# A nanobody against an actinomycete excisionase family protein

Target, an excisionase family DNA-binding protein from Actinomycetes (possibly one domain of it): MPTSEHSQNDLLSVSQAAALVGVSLDTIRRWDNDGRIQSVRTPTGHRRFRRGDVEALLQPSPAAPADTTAVSA

Starting nanobody: EVQLVESGGGLVQPGGSLRLSCVGSGRTLSNHIVGWYRQAPGQEPEFLARITTTGITFYADSVKGRFTISRDLAKSTVYLQMDYLKPEDTAVYYCNALDVDRYERAWGQGTQVTVSS

The two are predicted to dock like this:
Amino acid sequence: MPTSEHSQNDLLSVSQAAALVGVSLDTIRRWDNDGRIQSVRTPTGHRRFRRGDVEALLQPSPAAPADTTAVSA
Amino acid sequence: EVQLVESGGGLVQPGGSLRLSCVGSGRTLSNHIVGWYRQAPGQEPEFLARITTTGITFYADSVKGRFTISRDLAKSTVYLQMDYLKPEDTAVYYCNALDVDRYERAWGQGTQVTVSS
């Protein structure tokens, strides 16, 4: 199977997400509680995080303004 | 608020070395993920290296083995040691700090690195 690469859709536990980012478990939980990252719950109620969402927290926006169109209210 | 000031840039010949410093003021850097980025004219910013709040380091493939990130929290300073510099390393180098509790980023003003024979 050639698809052994980590997928952006892989689901990580709190501890896996914390290790990936290099912060405490409490920091990951706080980011979830504050809406910084979206979690899903397992059938047993445990938090899981999409790998791609966790990695995006570490990236400043790399693009210059992708669009110069004014934002309308 | 943390303010960041980069220093240590300059003109160096190919194969040379430089050490960049990123000094934080206002707050310690112990609660920040600190990274180094560079931007050459007409290009998007490029991630180079990052050191996390727990001291774990990450490197872009383009600089792995040549650049080393480190920190001295007592001095509120993060360093980028750059060895075996090449002309394509010419750029403005920026540090960035993400406060993991406040969700705030700060950027330094940048320091110019020029690698030319």

The site on the target combines a helix end and turn (Ala19 to Val23), a helical face (Thr27, Arg30, Trp31) with Arg36 nearby, and Leu57 and Leu58, which lead into a proline-rich tail at Pro60. The nanobody's CDR2 loop meets the turn, CDR3 reaches from Trp31 to the tail, and framework aromatics rest on Pro60. Numbering is sequential along each chain and follows no antibody scheme.

All structures and outcomes here come from computation, and none is measured. Every replacement is in the nanobody, and each mutant is built on the baseline, the best design so far.

## The Gly22 turn and the CDR3 contacts

The first mutant combines threonine 52 to tryptophan, isoleucine 56 to tryptophan and arginine 105 to lysine. It is predicted to bind more weakly than the baseline. Thr52 normally packs against target Val21 and Gly22, Ile56 grazes Ala19, and Arg105 hydrogen bonds to the target backbone at Leu57 and Leu58. The mutant has no reliable placement, though crowding by the tryptophans is plausible.

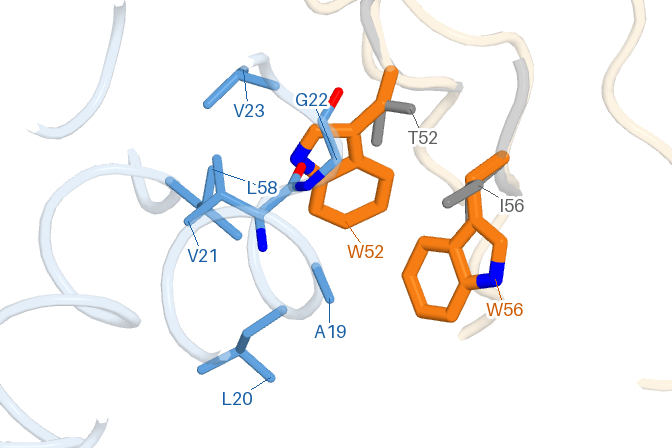
Tryptophans 52 and 56 overlaid on the baseline pose near target Ala19 to Val23, with old side chains gray, new ones orange and target residues blue. Each close-up shows one of several predicted models, with close polar atoms joined by dashes; the text counts only contacts that most of the models share.

The predicted effect of threonine 54 to asparagine with aspartate 101 to isoleucine is negative. In the baseline, Thr54 hydrogen bonds to the backbone of target Gly22, and Asp101 forms a salt bridge with target Arg30. Isoleucine cannot pair with that charge, but the docking is too uncertain to confirm a cause.

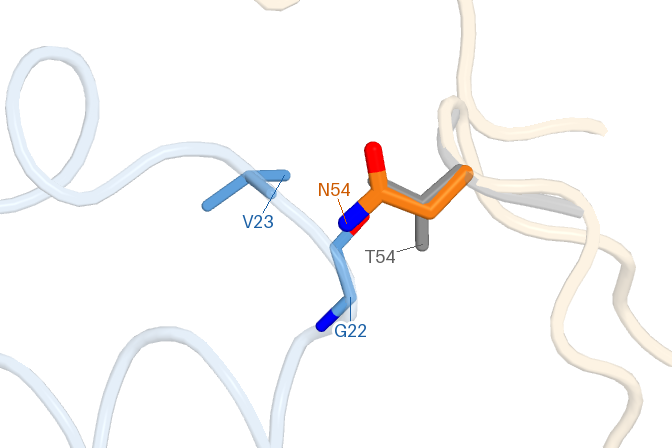
Threonine 54 to asparagine, overlaid on the baseline pose beside target Gly22 and Val23.

Aspartate 101 to glutamine with arginine 105 to glycine produces weaker predicted binding. Glutamine lacks the charge that suits target Arg30, and glycine has no side chain to lay on target Pro60. No dependable complex emerges.

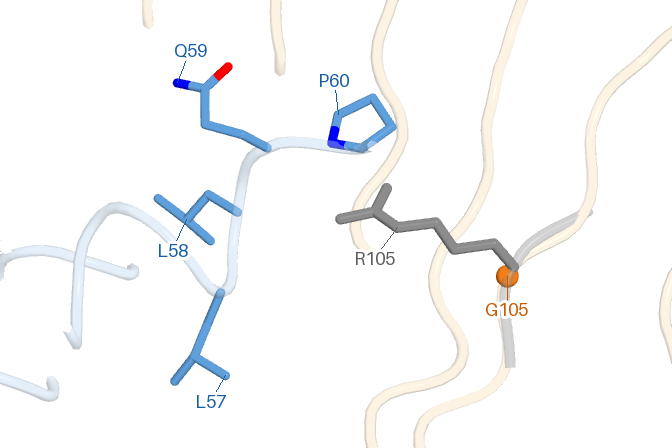
Arginine 105 to glycine, overlaid on the baseline pose beside target Leu57 to Pro60.

With threonine 53 to valine, the nanobody is predicted to bind about as strongly as the baseline, which stays unchanged. Thr53 hydrogen bonds to the backbone of target Gly22. Valine has a similar shape without the hydroxyl, and its contacts cannot be established here.

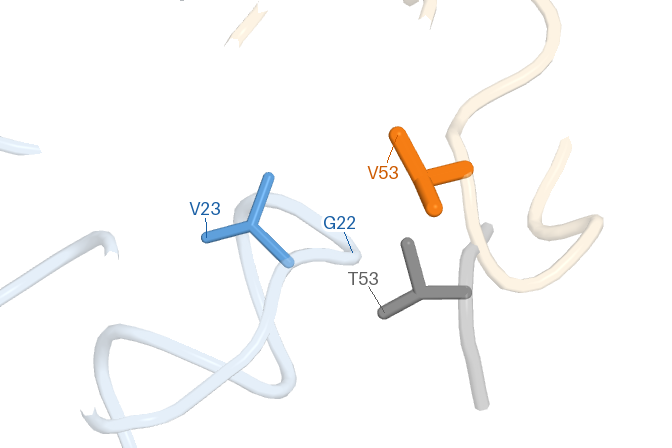
Threonine 53 to valine beside target Gly22 and Val23.

The effect of threonine 54 to serine with aspartate 101 to methionine is computed to be negative. Serine keeps a hydroxyl but offers less surface to target Gly22, while methionine gives up the charge facing Arg30. The binding mode is unresolved, and either could be responsible.

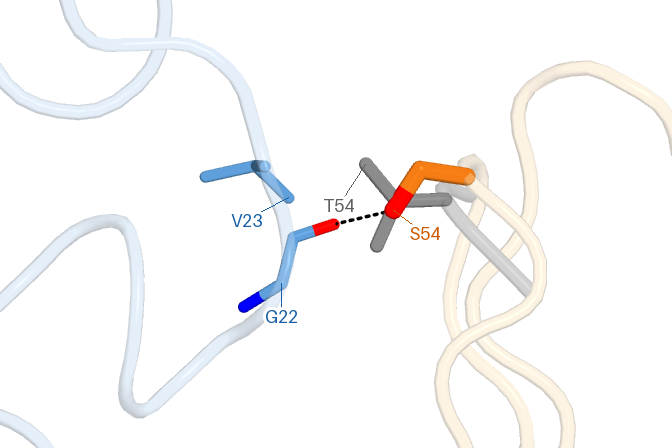
Threonine 54 to serine beside target Gly22 and Val23.

## The Trp31 face and the Pro60 tail

Phenylalanine 58 to isoleucine, leucine 98 to threonine and valine 100 to leucine together give weaker predicted binding. In the baseline, Phe58 rests on target Leu20, Leu98 brushes Leu57, and Val100 fits against Thr27 and Trp31. Reshaping these nonpolar contacts may spoil the fit, although the mutant cannot be placed with confidence.

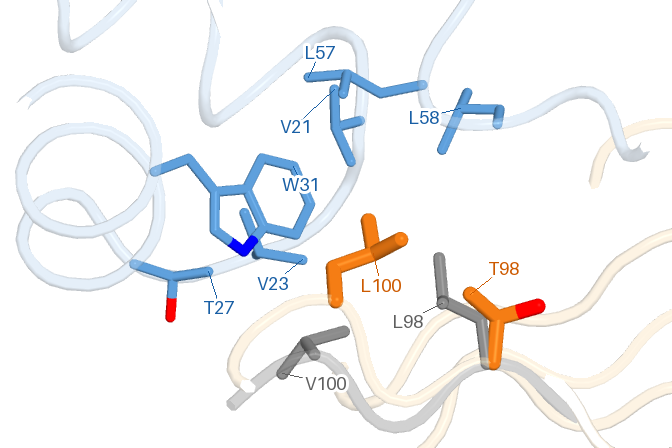
Valine 100 to leucine and leucine 98 to threonine, overlaid on the baseline pose near target Thr27, Trp31 and Leu57.

A mutant with isoleucine 56 to valine and tyrosine 103 to lysine is expected to bind more weakly than the baseline. Ile56 has little contact to lose, whereas Tyr103 lies against target Trp31 and Arg36. Lysine would bring positive charge near target arginines, a possible penalty that the uncertain pose cannot confirm.

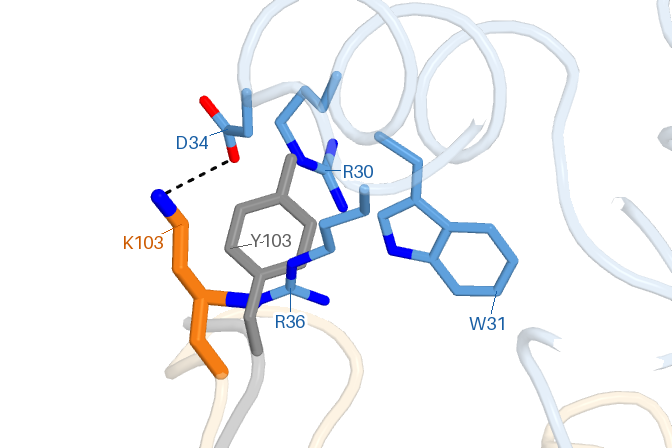
Tyrosine 103 to lysine near target Arg30, Trp31, Asp34 and Arg36.

The predicted effect of phenylalanine 58 to tyrosine with arginine 105 to phenylalanine is positive, and this mutant becomes the baseline. Where Phe58 only packs against target Leu20, Tyr58 hydrogen bonds to the Ala19 and Leu20 backbone and touches Pro2. Phe105 trades arginine's hydrogen bonds for packing along target Leu58, Gln59 and Pro60, and proline is a good partner for aromatic rings. The pose shifts, and Thr54 stops packing against target Gly22. Neither replacement can take the credit alone.

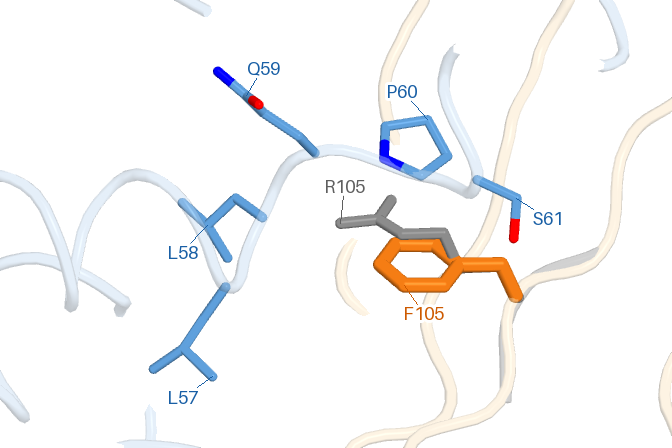
Arginine 105 to phenylalanine beside target Leu57 to Ser61, with the old binder overlaid on the new pose.

## The Val23 patch and the flanking loops

Isoleucine 33 to glutamate produces much weaker predicted binding. Ile33, in CDR1, lightly touches target Val21, Val23 and Leu58. The mutant has no trustworthy pose, but a carboxylate probably suits these nonpolar neighbours poorly.

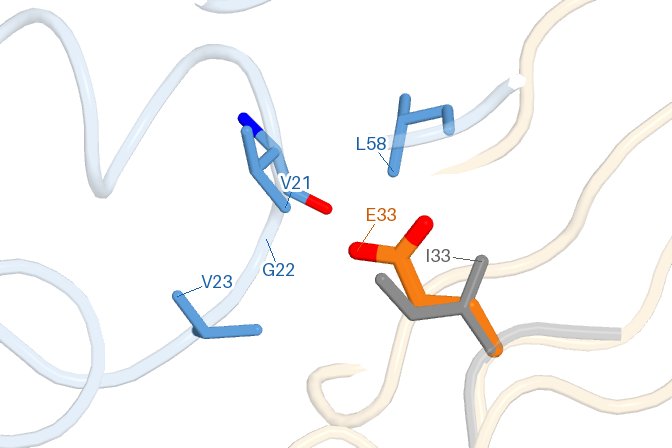
Isoleucine 33 to glutamate, overlaid on the baseline pose near target Val21, Val23 and Leu58.

With isoleucine 33 to methionine, the nanobody is predicted to bind far more weakly than the baseline, again without a clear placement. Methionine is nonpolar, so charge cannot explain both results. Isoleucine's compact, branched shape may matter, perhaps by supporting the nanobody's own loops.

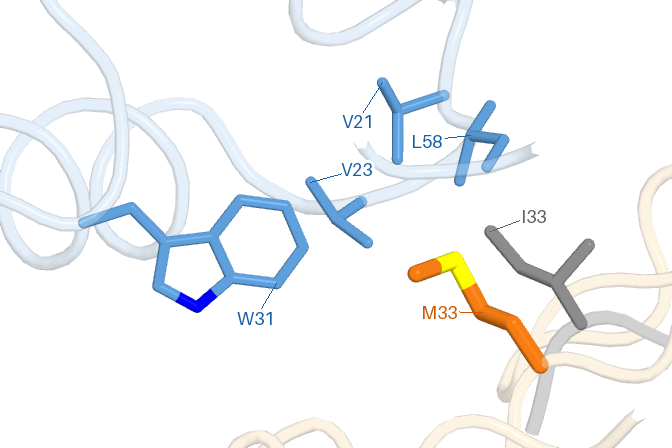
Isoleucine 33 to methionine near target Val21, Val23, Trp31 and Leu58.

The modelled effect on binding of aspartate 101 to glycine, tyrosine 103 to leucine and phenylalanine 105 to tryptophan is negative. The salt bridge to target Arg30 disappears. Leu103 still meets target Trp31 and Arg36 but loses the packing and hydrogen bond that Tyr103 makes with Leu57. Trp105 covers target Leu58 and Pro60 but not Gln59. As the pose shifts, Thr54 regains target Gly22 and Asn96 leaves Pro60. The lost polar contacts are plausible causes.

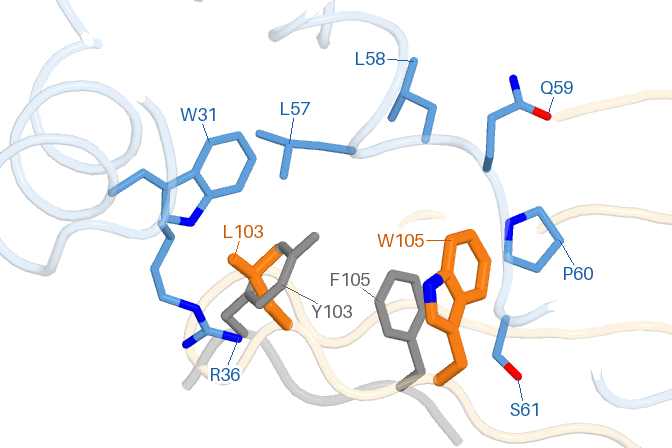
Phenylalanine 105 to tryptophan and tyrosine 103 to leucine near target Trp31, Arg36 and Leu57 to Ser61.

Threonine 53 to valine, on the present baseline, produces tighter predicted binding and is carried forward. Val53 bonds to target Gly22 backbone to backbone and adds packing against Val23, which suits its nonpolar side chain. Thr54 also gains a backbone hydrogen bond with target Gly22, and Val100 gains contact with Thr27. The same replacement is about neutral in the starting design, so its benefit appears to depend on Tyr58, Phe105 or the pose they bring.

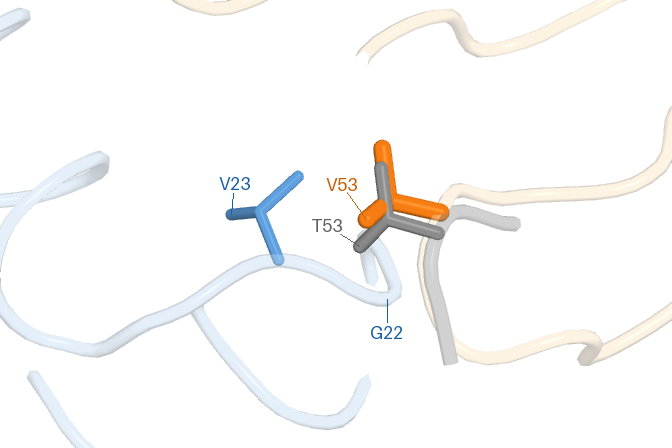
Threonine 53 to valine beside target Gly22 and Val23.

## The tail, the turn and the surface between

A mutant with aspartate 101 to glutamate and phenylalanine 105 to arginine is predicted to bind far more weakly than the baseline. Glutamate keeps the charge facing target Arg30 but is longer, and arginine removes the ring from Pro60. With no convincing complex, their shares of the loss are unknown.

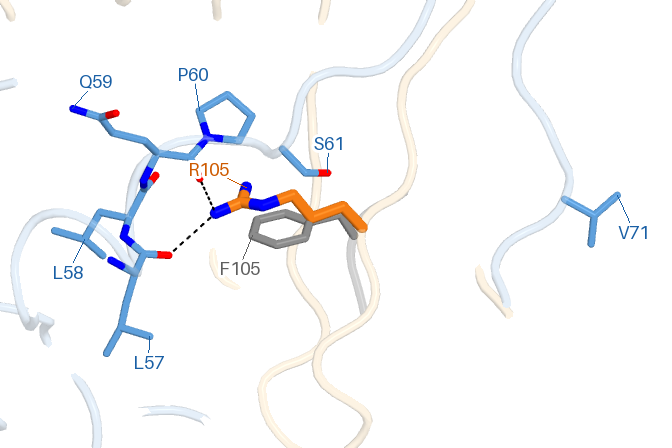
Phenylalanine 105 to arginine near target Leu57 to Ser61 and Val71.

The predicted effect of threonine 28 to serine, isoleucine 56 to serine and phenylalanine 105 to tryptophan is positive, making this the baseline. Position 28 has no stable target contact either way, and Ser56 drops isoleucine's faint touch on target Ala19 and Gly22. Trp105 lies on target Leu58 and Pro60, without phenylalanine's Gln59 contact. Thr54 gains packing against target Val23, while Asn96 leaves Pro60. The broader ring may help, but the contacts do not clearly explain the gain.

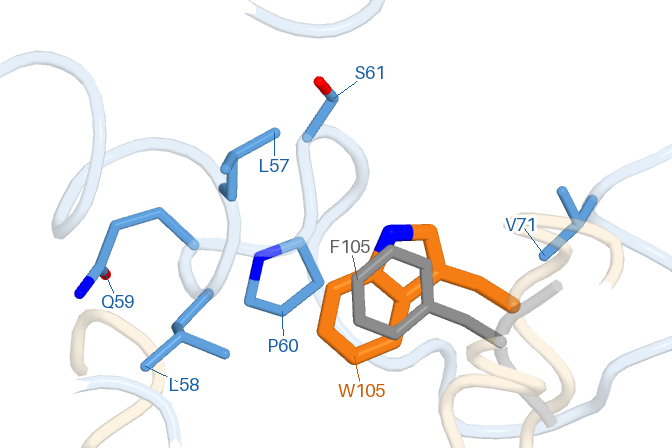
Phenylalanine 105 to tryptophan near target Leu57 to Ser61 and Val71.

Valine 53 to threonine with tryptophan 105 to arginine produces much weaker predicted binding. Both restore starting residues, putting polar groups where the baseline packs against target Val23, Leu58 and Pro60. The mutant's position on the target is undetermined.

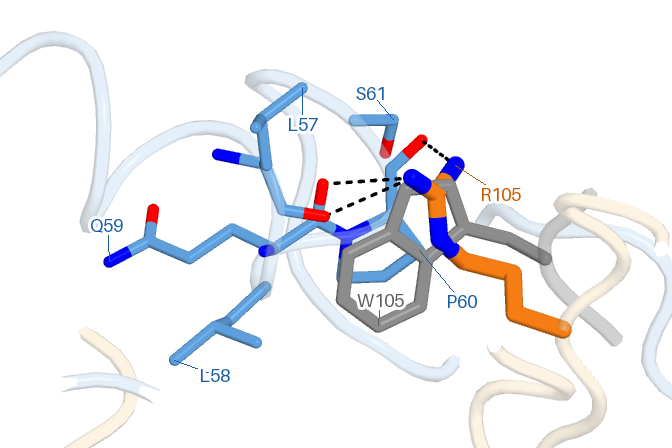
Tryptophan 105 to arginine beside target Leu57 to Ser61.

With isoleucine 33 to lysine and threonine 52 to phenylalanine, the nanobody is expected to bind far more weakly than the baseline. Lysine brings charge to the target's Val21, Val23 and Leu58 patch, and phenylalanine adds bulk where Thr52 meets Val21 and Gly22. Either could interfere, and no reliable pose distinguishes them.

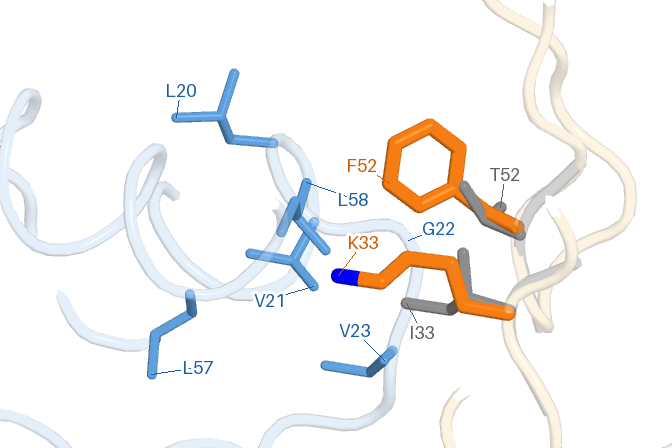
Threonine 52 to phenylalanine and isoleucine 33 to lysine, overlaid on the baseline pose near target Leu20 to Val23 and Leu58.

The computed effect of valine 53 to histidine on binding is strongly negative. His53 still touches target Val23, but positions 53 and 54 both lose their backbone hydrogen bonds with Gly22. Thr54 and Val100 also leave target Val23, although Leu98 gains packing against Trp31. The larger ring seems to keep CDR2 from seating closely on the turn.

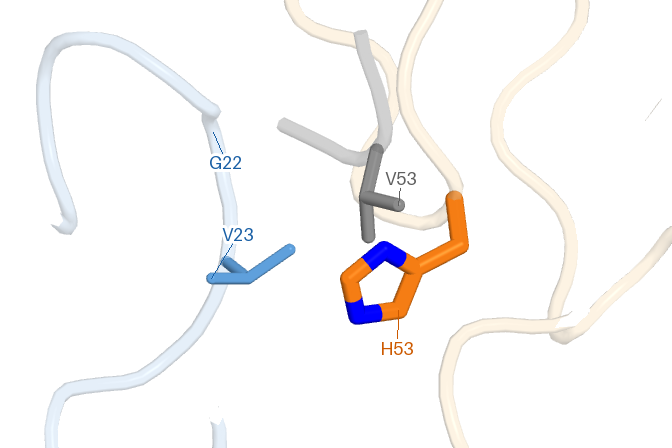
Valine 53 to histidine beside target Gly22 and Val23.

Arginine 50 to tyrosine, leucine 98 to isoleucine and tyrosine 103 to phenylalanine together produce much weaker predicted binding. In the baseline, Arg50 lies against target Leu58, Leu98 skims Trp31 and Leu57, and Tyr103 hydrogen bonds to the Leu57 backbone. Phenylalanine lacks the hydroxyl that probably makes this bond, but uncertain docking leaves the cause open.

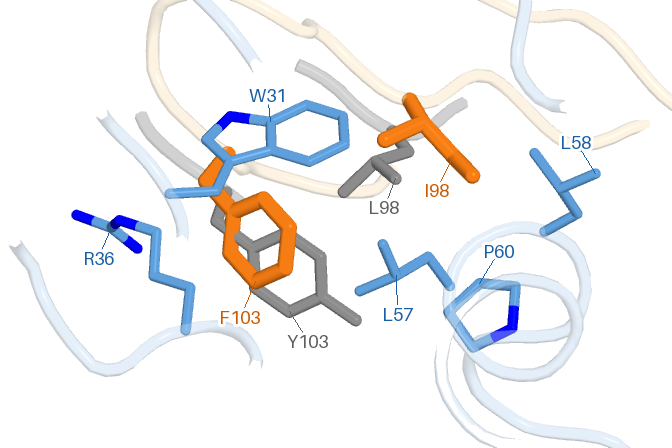
Tyrosine 103 to phenylalanine and leucine 98 to isoleucine near target Trp31, Arg36, Leu57 and Leu58.

## The whole interface

The best design differs from the start at Ser28, Val53, Ser56, Tyr58 and Trp105. It is predicted to bind far better than the start, with moderate confidence in its interface.

Final nanobody: EVQLVESGGGLVQPGGSLRLSCVGSGRSLSNHIVGWYRQAPGQEPEFLARITVTGSTYYADSVKGRFTISRDLAKSTVYLQMDYLKPEDTAVYYCNALDVDRYEWAWGQGTQVTVSS

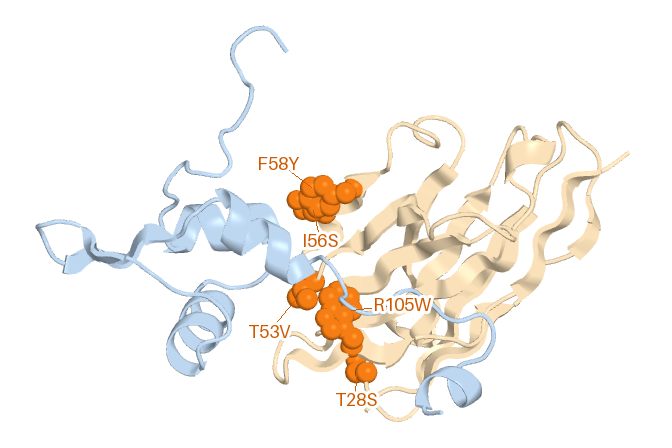
The final complex, with the target pale blue, the binder pale orange and side chains that differ from the start as orange spheres.

At the target's Gly22 turn, the predictions favor compact residues: nanobody Thr52, Val53 and Thr54, with backbone hydrogen bonds to Gly22 and nonpolar contact with Val23. Nanobody Tyr58 adds a hydrogen bond to the target's Leu20 backbone. Over target Leu58 and Pro60 they favor an aromatic ring at nanobody position 105, with framework Tyr37 and Trp107 also resting on Pro60.

On the helical face, they favor keeping nanobody Val100 against target Trp31, Asp101 paired with Arg30, and Tyr103 spanning Trp31, Arg36 and Leu57, although these positions are only ever changed alongside others. The clearest things to avoid are histidine at nanobody position 53 and glutamate or methionine in place of Ile33, despite its light contact. Combinations that enlarge Thr52, replace Asp101 or return arginine to position 105 are also predicted to weaken binding.